Designing a minibinder against a Caballeronia DUF3293 protein

The starting design is a 91-residue minibinder that lays its third and fourth helices against a mostly helical patch of a DUF3293 domain-containing protein from Caballeronia. All structures and binding outcomes here are computed, and none has been tested by experiment.

Target sequence: MNPLFPVHSIPVETLAAYRSAIYRIDDEPPIDMMIDTRNDAAASLLARHDVTGAVFVTAFNPFGRTLEQDENATRQQALAALVAQTGLHALPGAGIDPKGAWKAETSLLVLGADKETADELMIAFEQNAVVILDADGVPRLRLHPRYRHA

Starting binder: MEKIKELALEILEAAQKGEKEKADKLFEEAKEEVKKLGLDPKGEDSMFLELFEHIEEKAADIDEKVKTDFHIQMAGFGIIYLRERQARRRR

Predicted structure:
């Protein structure tokens, strides 16, 4: 048997791309976050919304497979609808490659979401990773559970 | 968990055939089975990871759209249930 997911690692170049990406929150003005880099505007955003954390997530391109724009749009609409059902507030955003090597991915910053919710979103929408924003304003990469025990 | 895996395959087959009422009824049964398992104390693994891997293994002949719809509906239920449990723990 050759199971697709339990025996595979996330590709090194994919992980590097995630670490170099800009995670933009469409606030006024926009907030551009970088992994492991303190962002005071992001911390202030959480405080303004009276939450201690948030999850930055997309439904685009499951497990890094590039999909057609219409399919990605449908997936993102489903993500937004699911988040609305939870009662959590979400702000629009995008994951951006500063070098232009890949197309921007429409995303949501889900205010008040915890790590358990982040994991369920990753699993449902088949995402290699999400970004966890904590009250300290430092965005941190959180990998899909499939990658954590190897 | 075995009952939930069996129900999932039945739901997918019914949905693929366009038997919406049957799929909906089976989905309600699956939600009740998930509630019977309960949510474990805080852990790293999703309760649905095992289920979704089972579907990928056993339901190759089901349309990807049908499987995706099931994944989203079941995960949506799980997220709402998890948040309700967290609220109870804060009381």
């Amino acid at each position: 048997m050759n199971p697709l997911f339990p025996v595979h690692s996330i590709p090194v170049e994919t992980l590097a791309a995630y670490r170099s990406a800009i995670y933009r929150i469409d606030d006024e003005p926009p907030i551009d976050m970088m992994i492991d880099t303190r962002n005071d505007a992001a911390a202030s955003l959480l405080a303004r919304h009276d939450v201690t954390g948030a999850v930055f997530v997309t439904a685009f391109n499951p497990f890094g497979r590039t999909l057609e724009q219409d399919e990605n749009a449908t997936r993102q609409q489903a993500l937004a609808a699911l988040v609305a059902q939870t009662g959590l507030h979400a702000l629009p955003g995008a994951g951006i490659d500063p070098k232009g090597a890949w197309k921007a991915e429409t995303s949501l910053l889900v205010l008040g979401a915890d790590k358990e919710t982040a994991d369920e979103l990753m699993i449902a929408f088949e995402q290699n990773a999400v970004v966890i924003l904590d009250a300290d304003g430092v965005p941190r990469l959180r990998l899909h559970p499939r990658y954590r025990h190897a | 968990m075995e009952k939930i895996k069996e129900l999932a395959l039945e739901i997918l087959e019914a949905a693929q055939k366009g038997e919406k009422e049957k799929a909906d009824k089976l989905f309600e049964e699956a939600k009740e089975e998930v509630k019977k398992l309960g949510l474990d104390p805080k852990g790293e693994d999703s309760m649905f990871l095992e289920l979704f891997e089972h579907i990928e293994e056993k339901a190759a002949d089901i349309d990807e759209k049908v499987k995706t719809d099931f994944h989203i509906q079941m995960a949506g239920f799980g997220i709402i249930y998890l948040r309700e449990r967290q609220a109870r723990r804060r009381r």

On binder helix 3, E44 forms salt bridges with target R142 and R148, S46 and F48 meet target E120, and L49 and F52 rest on target I123. On helix 4, I72, A75, I79 and R83 cover a largely nonpolar surface that includes target T86, L88, L121, A124 and F125. This design is the first running best, and every replacement is in the binder.

1. Binder E44 pairs with target R142 and R148, while E53 grazes target P6. Do E to K at position 44 and E to D at position 53 damage the interface? Yes, binding is predicted to suffer, and the starting design stays. The mutant has no reliable placement. Reversing a charge beside arginines is a plausible cause, though the two replacements are not separated.

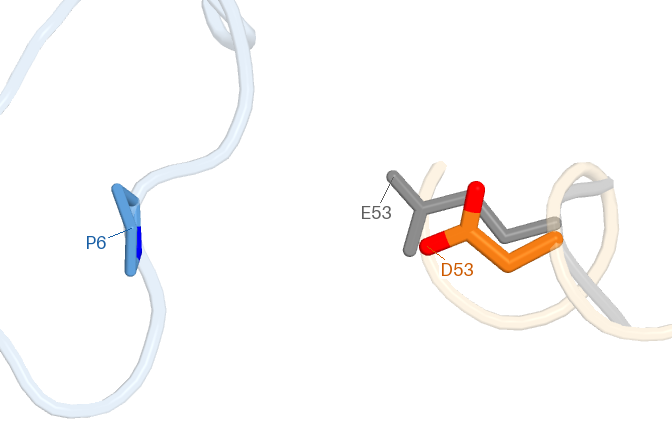
E to D at position 53 near target P6, with the old side chain gray, the new one orange and target residues blue. Only one of the repeated predictions is pictured each time, with dashes for its possible hydrogen bonds; the text follows the consensus of the predictions, so the two can differ.

2. Binder P41 has no lasting target contact, and F52 leans on target I123. How do P to A at position 41 and F to Y at position 52 alter the interaction? The predicted interaction is greatly enhanced, and both enter the running best. A41 has no steady partner either, while Y52 keeps target I123 and adds packing and a hydrogen bond with target E126. Binder R83 loses its hydrogen bond to the target T86 backbone. The new hydroxyl suits a carboxylate neighbour, but removing proline may also help.

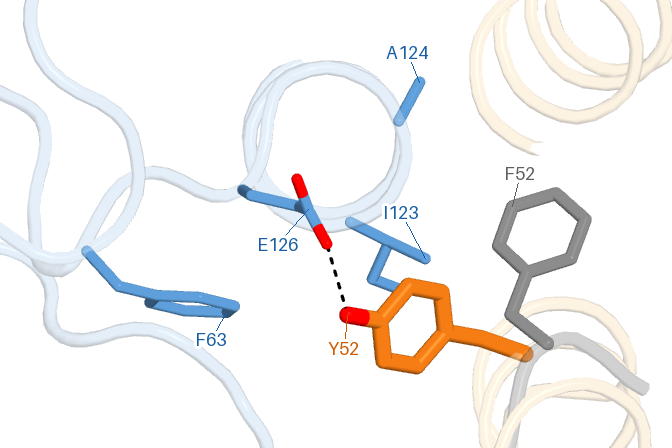
F to Y at position 52, with target F63, I123, A124 and E126.

3. Binder E44 now only brushes target H149, and I72 sits against target L82 and F125. Do E to F at position 44 and I to L at position 72 favour binding or disfavour it? They strongly disfavour predicted binding and are dropped. No convincing complex emerges, so contacts cannot show which replacement is responsible.

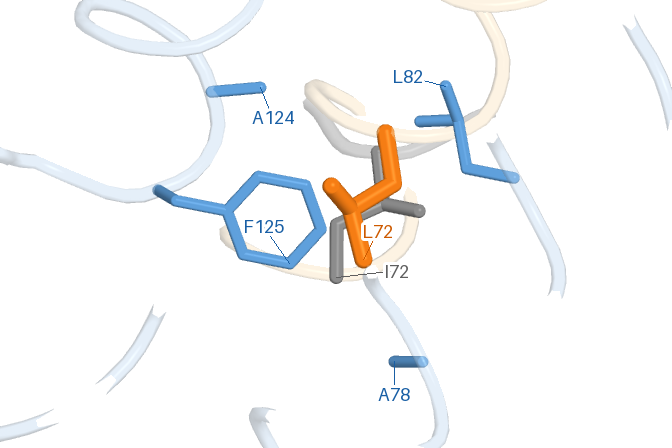
I to L at position 72, overlaid on the earlier design's pose, with target A78, L82, A124 and F125.

4. Binder A41 has no steady partner on the target. Does A to R at position 41 make this a better binder? No, it is predicted to be a worse one, so alanine stays. Arginine finds no steady partner either, and the contacts leave the decline unexplained.

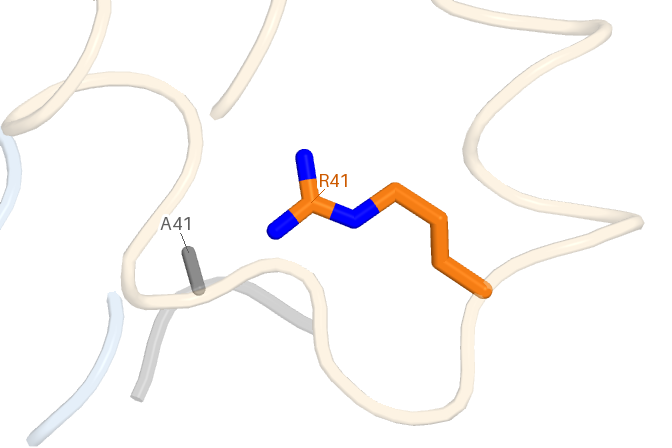
A to R at position 41, with the old binder overlaid on the new pose and no target residue near enough to draw.

5. Binder Y52 touches target I123 and hydrogen-bonds to target E126, while binder L82 now lacks a stable contact. Do Y to R at position 52 and L to N at position 82 undermine what the running best does well? Yes, they weaken modelled binding, and neither is kept. R52 forms a salt bridge with target E126 and hydrogen bonds to the backbone of target I123 and A124. N82 skims target D114 and E116, and binder H71 leaves target A124. The polar gains may not make up for the aromatic ring, although N82 could share the blame.

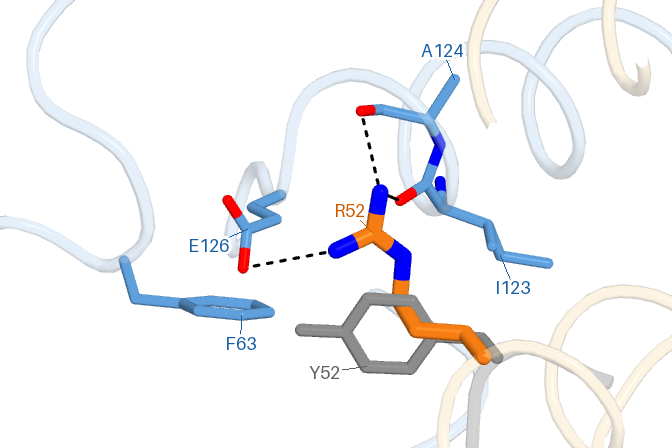
Y to R at position 52, with target F63, I123, A124 and E126.

6. Binder A41 makes no consistent contact, and G78 just reaches target E120. Is the effect of A to H at position 41 and G to L at position 78 on affinity positive, negative, or null? The predicted effect is positive, and both are carried forward. H41 settles against target E116, L78 still only grazes target E120, and binder F48 gains target I123 as binder I80 loses target T86. The histidine contact, a helix steadied by replacing glycine, or both could account for the gain.

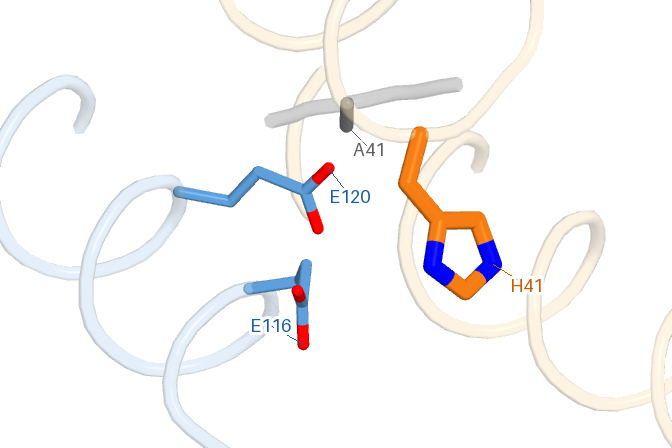
A to H at position 41, with target E116 and E120.

7. Binder Y52 lies against target I123 and E126, hydrogen-bonding to the latter. Does Y to A at position 52 damage the interface? Yes, binding is expected to suffer badly, so tyrosine stays. The mutant cannot be placed with confidence. A methyl group presumably cannot stand in for the ring and hydroxyl, which suggests that Y52 is an anchor.

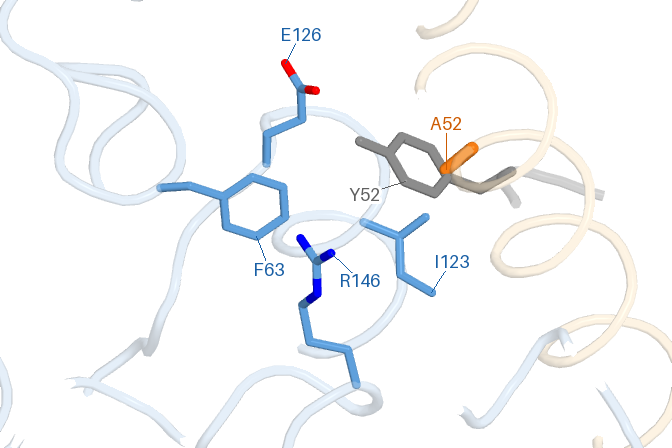
Y to A at position 52, with target F63, I123, E126 and R146.

8. Binder D45 sits close to the like charges of target D119 and E120. How does D to V at position 45 alter the interaction? The modelled interaction is enhanced, and V45 joins the running best. Valine nestles against target E116, D119 and E120. Binder H41 gains hydrogen bonds to target D114 and E120 and contact with target T117, while binder I79 loses target E120. Removing repulsion probably lets helix 3 settle onto this acidic patch.

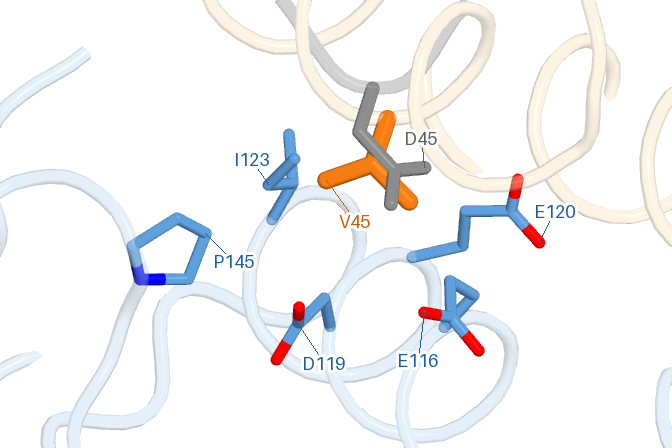
D to V at position 45, with target E116, D119, E120, I123 and P145.

9. Binder V45 fits against target E116, D119 and E120. Does V to W at position 45 favour binding or disfavour it? It sharply disfavours computed binding, and valine stays. No dependable pose is found, perhaps because the indole is too bulky for the space between the helices.

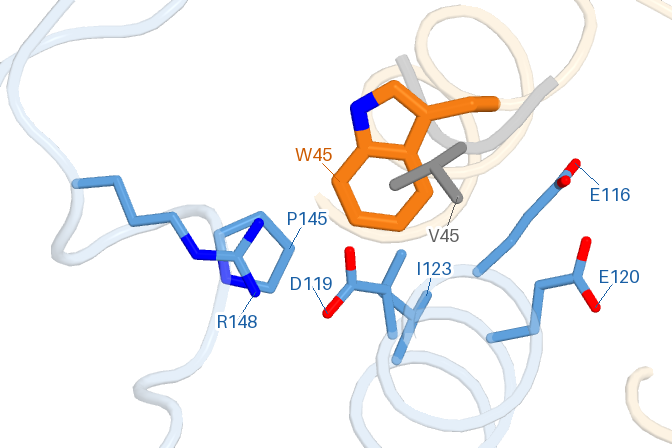
V to W at position 45, with target E116, D119, E120, I123, P145 and R148.

10. Binder L49 now rests on target P145 and R146. Does L to D at position 49 make this a better binder? No, the prediction is a worse one, and leucine stays. D49 only skims target I123, H144, P145 and R146. Binder E53 gains a salt bridge with target R146, but binder H41 loses its hydrogen bonds. A short, charged side chain likely gives up packing that holds helix 3 in place.

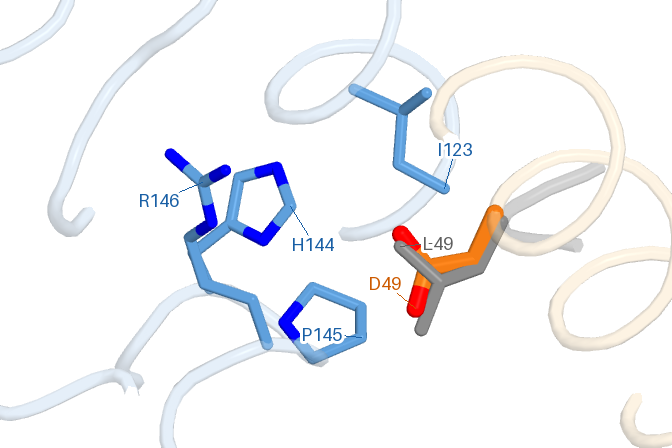
L to D at position 49, with target I123, H144, P145 and R146.

11. Binder V45 meets target E116, D119 and E120, and I72 meets target L82 and F125. Do V to Y at position 45 and I to M at position 72 undermine the running best? Yes, predicted binding falls steeply, and both are discarded. Y45 hydrogen-bonds to target D119 but leaves target E120, while M72 trades target L82 for A124. Binder H41 loses its hold on target E116, T117 and E120. The ring may displace helix 3, though methionine could also contribute.

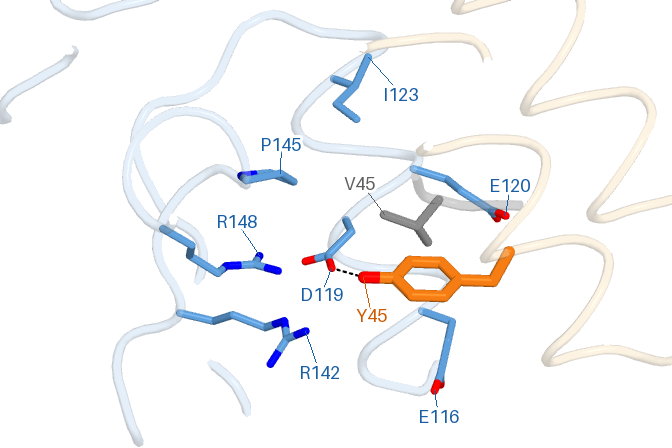
V to Y at position 45, with target E116, D119, E120, I123, R142, P145 and R148.

12. Binder I72 spans target L82 and F125. Is the effect of I to L at position 72, on its own, positive, negative, or null for affinity? The computed effect is negative, so isoleucine stays. L72 keeps target F125 but loses target L82, and binder H41 loses target D114 and T117. With size unchanged, the different branching probably covers this surface less well.

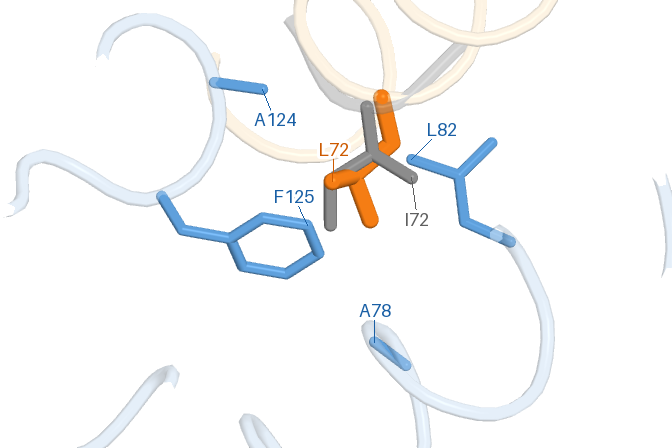
I to L at position 72, with target A78, L82, A124 and F125.

13. Binder V45 presses against target E116, D119 and E120. Does V to A at position 45 damage the interface? Yes, binding is predicted to suffer, and valine is retained. A45 scarcely reaches target D119, E120 and I123, and binder H41 loses target T117 and its hydrogen bond to target E120. Being uncharged seems insufficient here unless the side chain also fills the space.

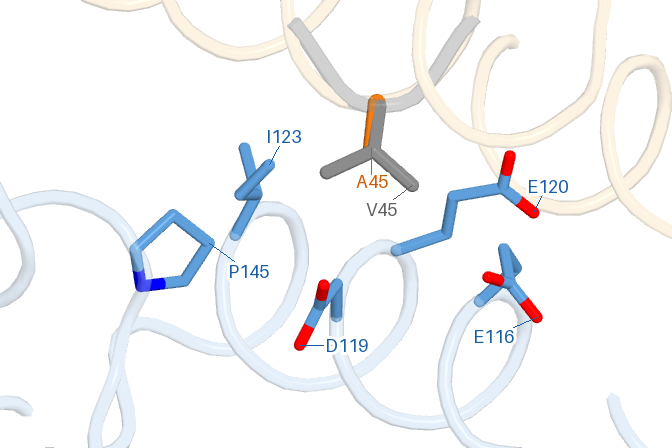
V to A at position 45, with target E116, D119, E120, I123 and P145.

14. Binder V45 contacts target E116, D119 and E120, and L78 now rests on target E120. How do V to I at position 45 and L to H at position 78 alter the interaction? The modelled interaction is greatly diminished, and neither is adopted. I45 keeps target D119 but shifts to target I123 and P145. H78 hydrogen-bonds to target E120, while binder H41 swaps target D114, T117 and E120 for D119. Extra bulk at 45 or competition from H78 could each disturb H41.

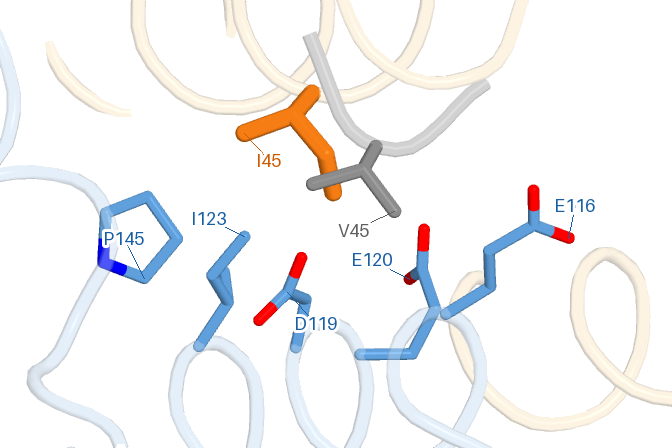
V to I at position 45, with target E116, D119, E120, I123 and P145.

15. Binder G76 lightly touches target L82 and T86, and L78 lies on target E120. Do G to L at position 76 and L to R at position 78 favour binding or disfavour it? They are predicted to disfavour it heavily, and both are dropped. L76 meets target Q85 and T86, and R78 forms a salt bridge with target E120. However, the binder shifts, and its H41 again moves to target D119. Glycine may allow a close approach that leucine blocks, but neither replacement is tested alone.

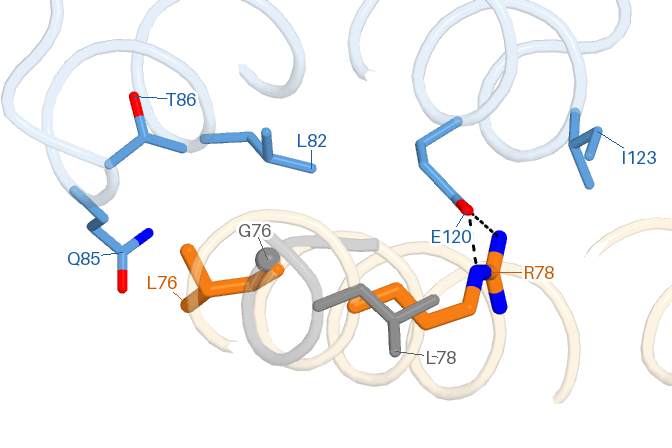
G to L at position 76 and L to R at position 78, with target L82, Q85, T86, E120 and I123.

16. Binder I72 bridges target L82 and F125. Does I to W at position 72 undermine what the running best does well? No, predicted binding roughly keeps pace, though the running best stays unchanged. W72 loses target L82, keeps target F125, reaches target A78 and A124, and hydrogen-bonds to the latter's backbone. These gains plausibly offset the lost contact.

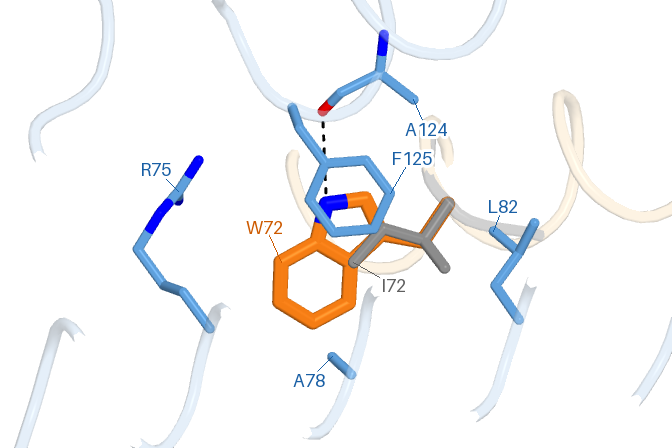
I to W at position 72, with target R75, A78, L82, A124 and F125.

The best design overall is mutant 8, which carries H41, V45, Y52 and L78. Its interface is confidently modelled, and it is predicted to bind far better than the start.

Final binder: MEKIKELALEILEAAQKGEKEKADKLFEEAKEEVKKLGLDHKGEVSMFLELYEHIEEKAADIDEKVKTDFHIQMAGFLIIYLRERQARRRR

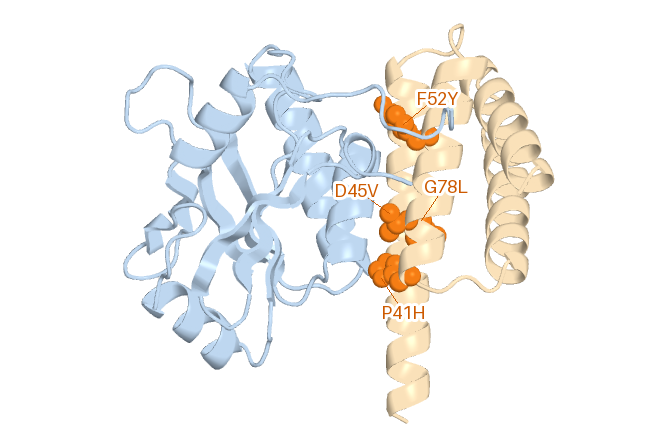
The final complex, with the target pale blue, the binder pale orange and side chains that differ from the start as orange spheres.

On binder helix 3, the predictions favour tyrosine at 52 against target I123 and E126, and nonpolar leucine at 49 against target P145 and R146. At the target's acidic patch around E116, D119 and E120, they favour compact valine at 45 over aspartate, alanine or tryptophan. Histidine at 41 hydrogen-bonds to that patch in the best design, although its benefit is not separated from that of leucine at 78.

On helix 4, they favour isoleucine or tryptophan over leucine at 72, beside target F125. Binder I79 and R83, never varied, cover the surface around target T86. The changes to avoid are removing the ring at 52, placing an acid at 45 or 49 and, less certainly, adding bulk at 76. A new salt bridge or hydrogen bond is no assurance of better predicted binding when nearby contacts are lost.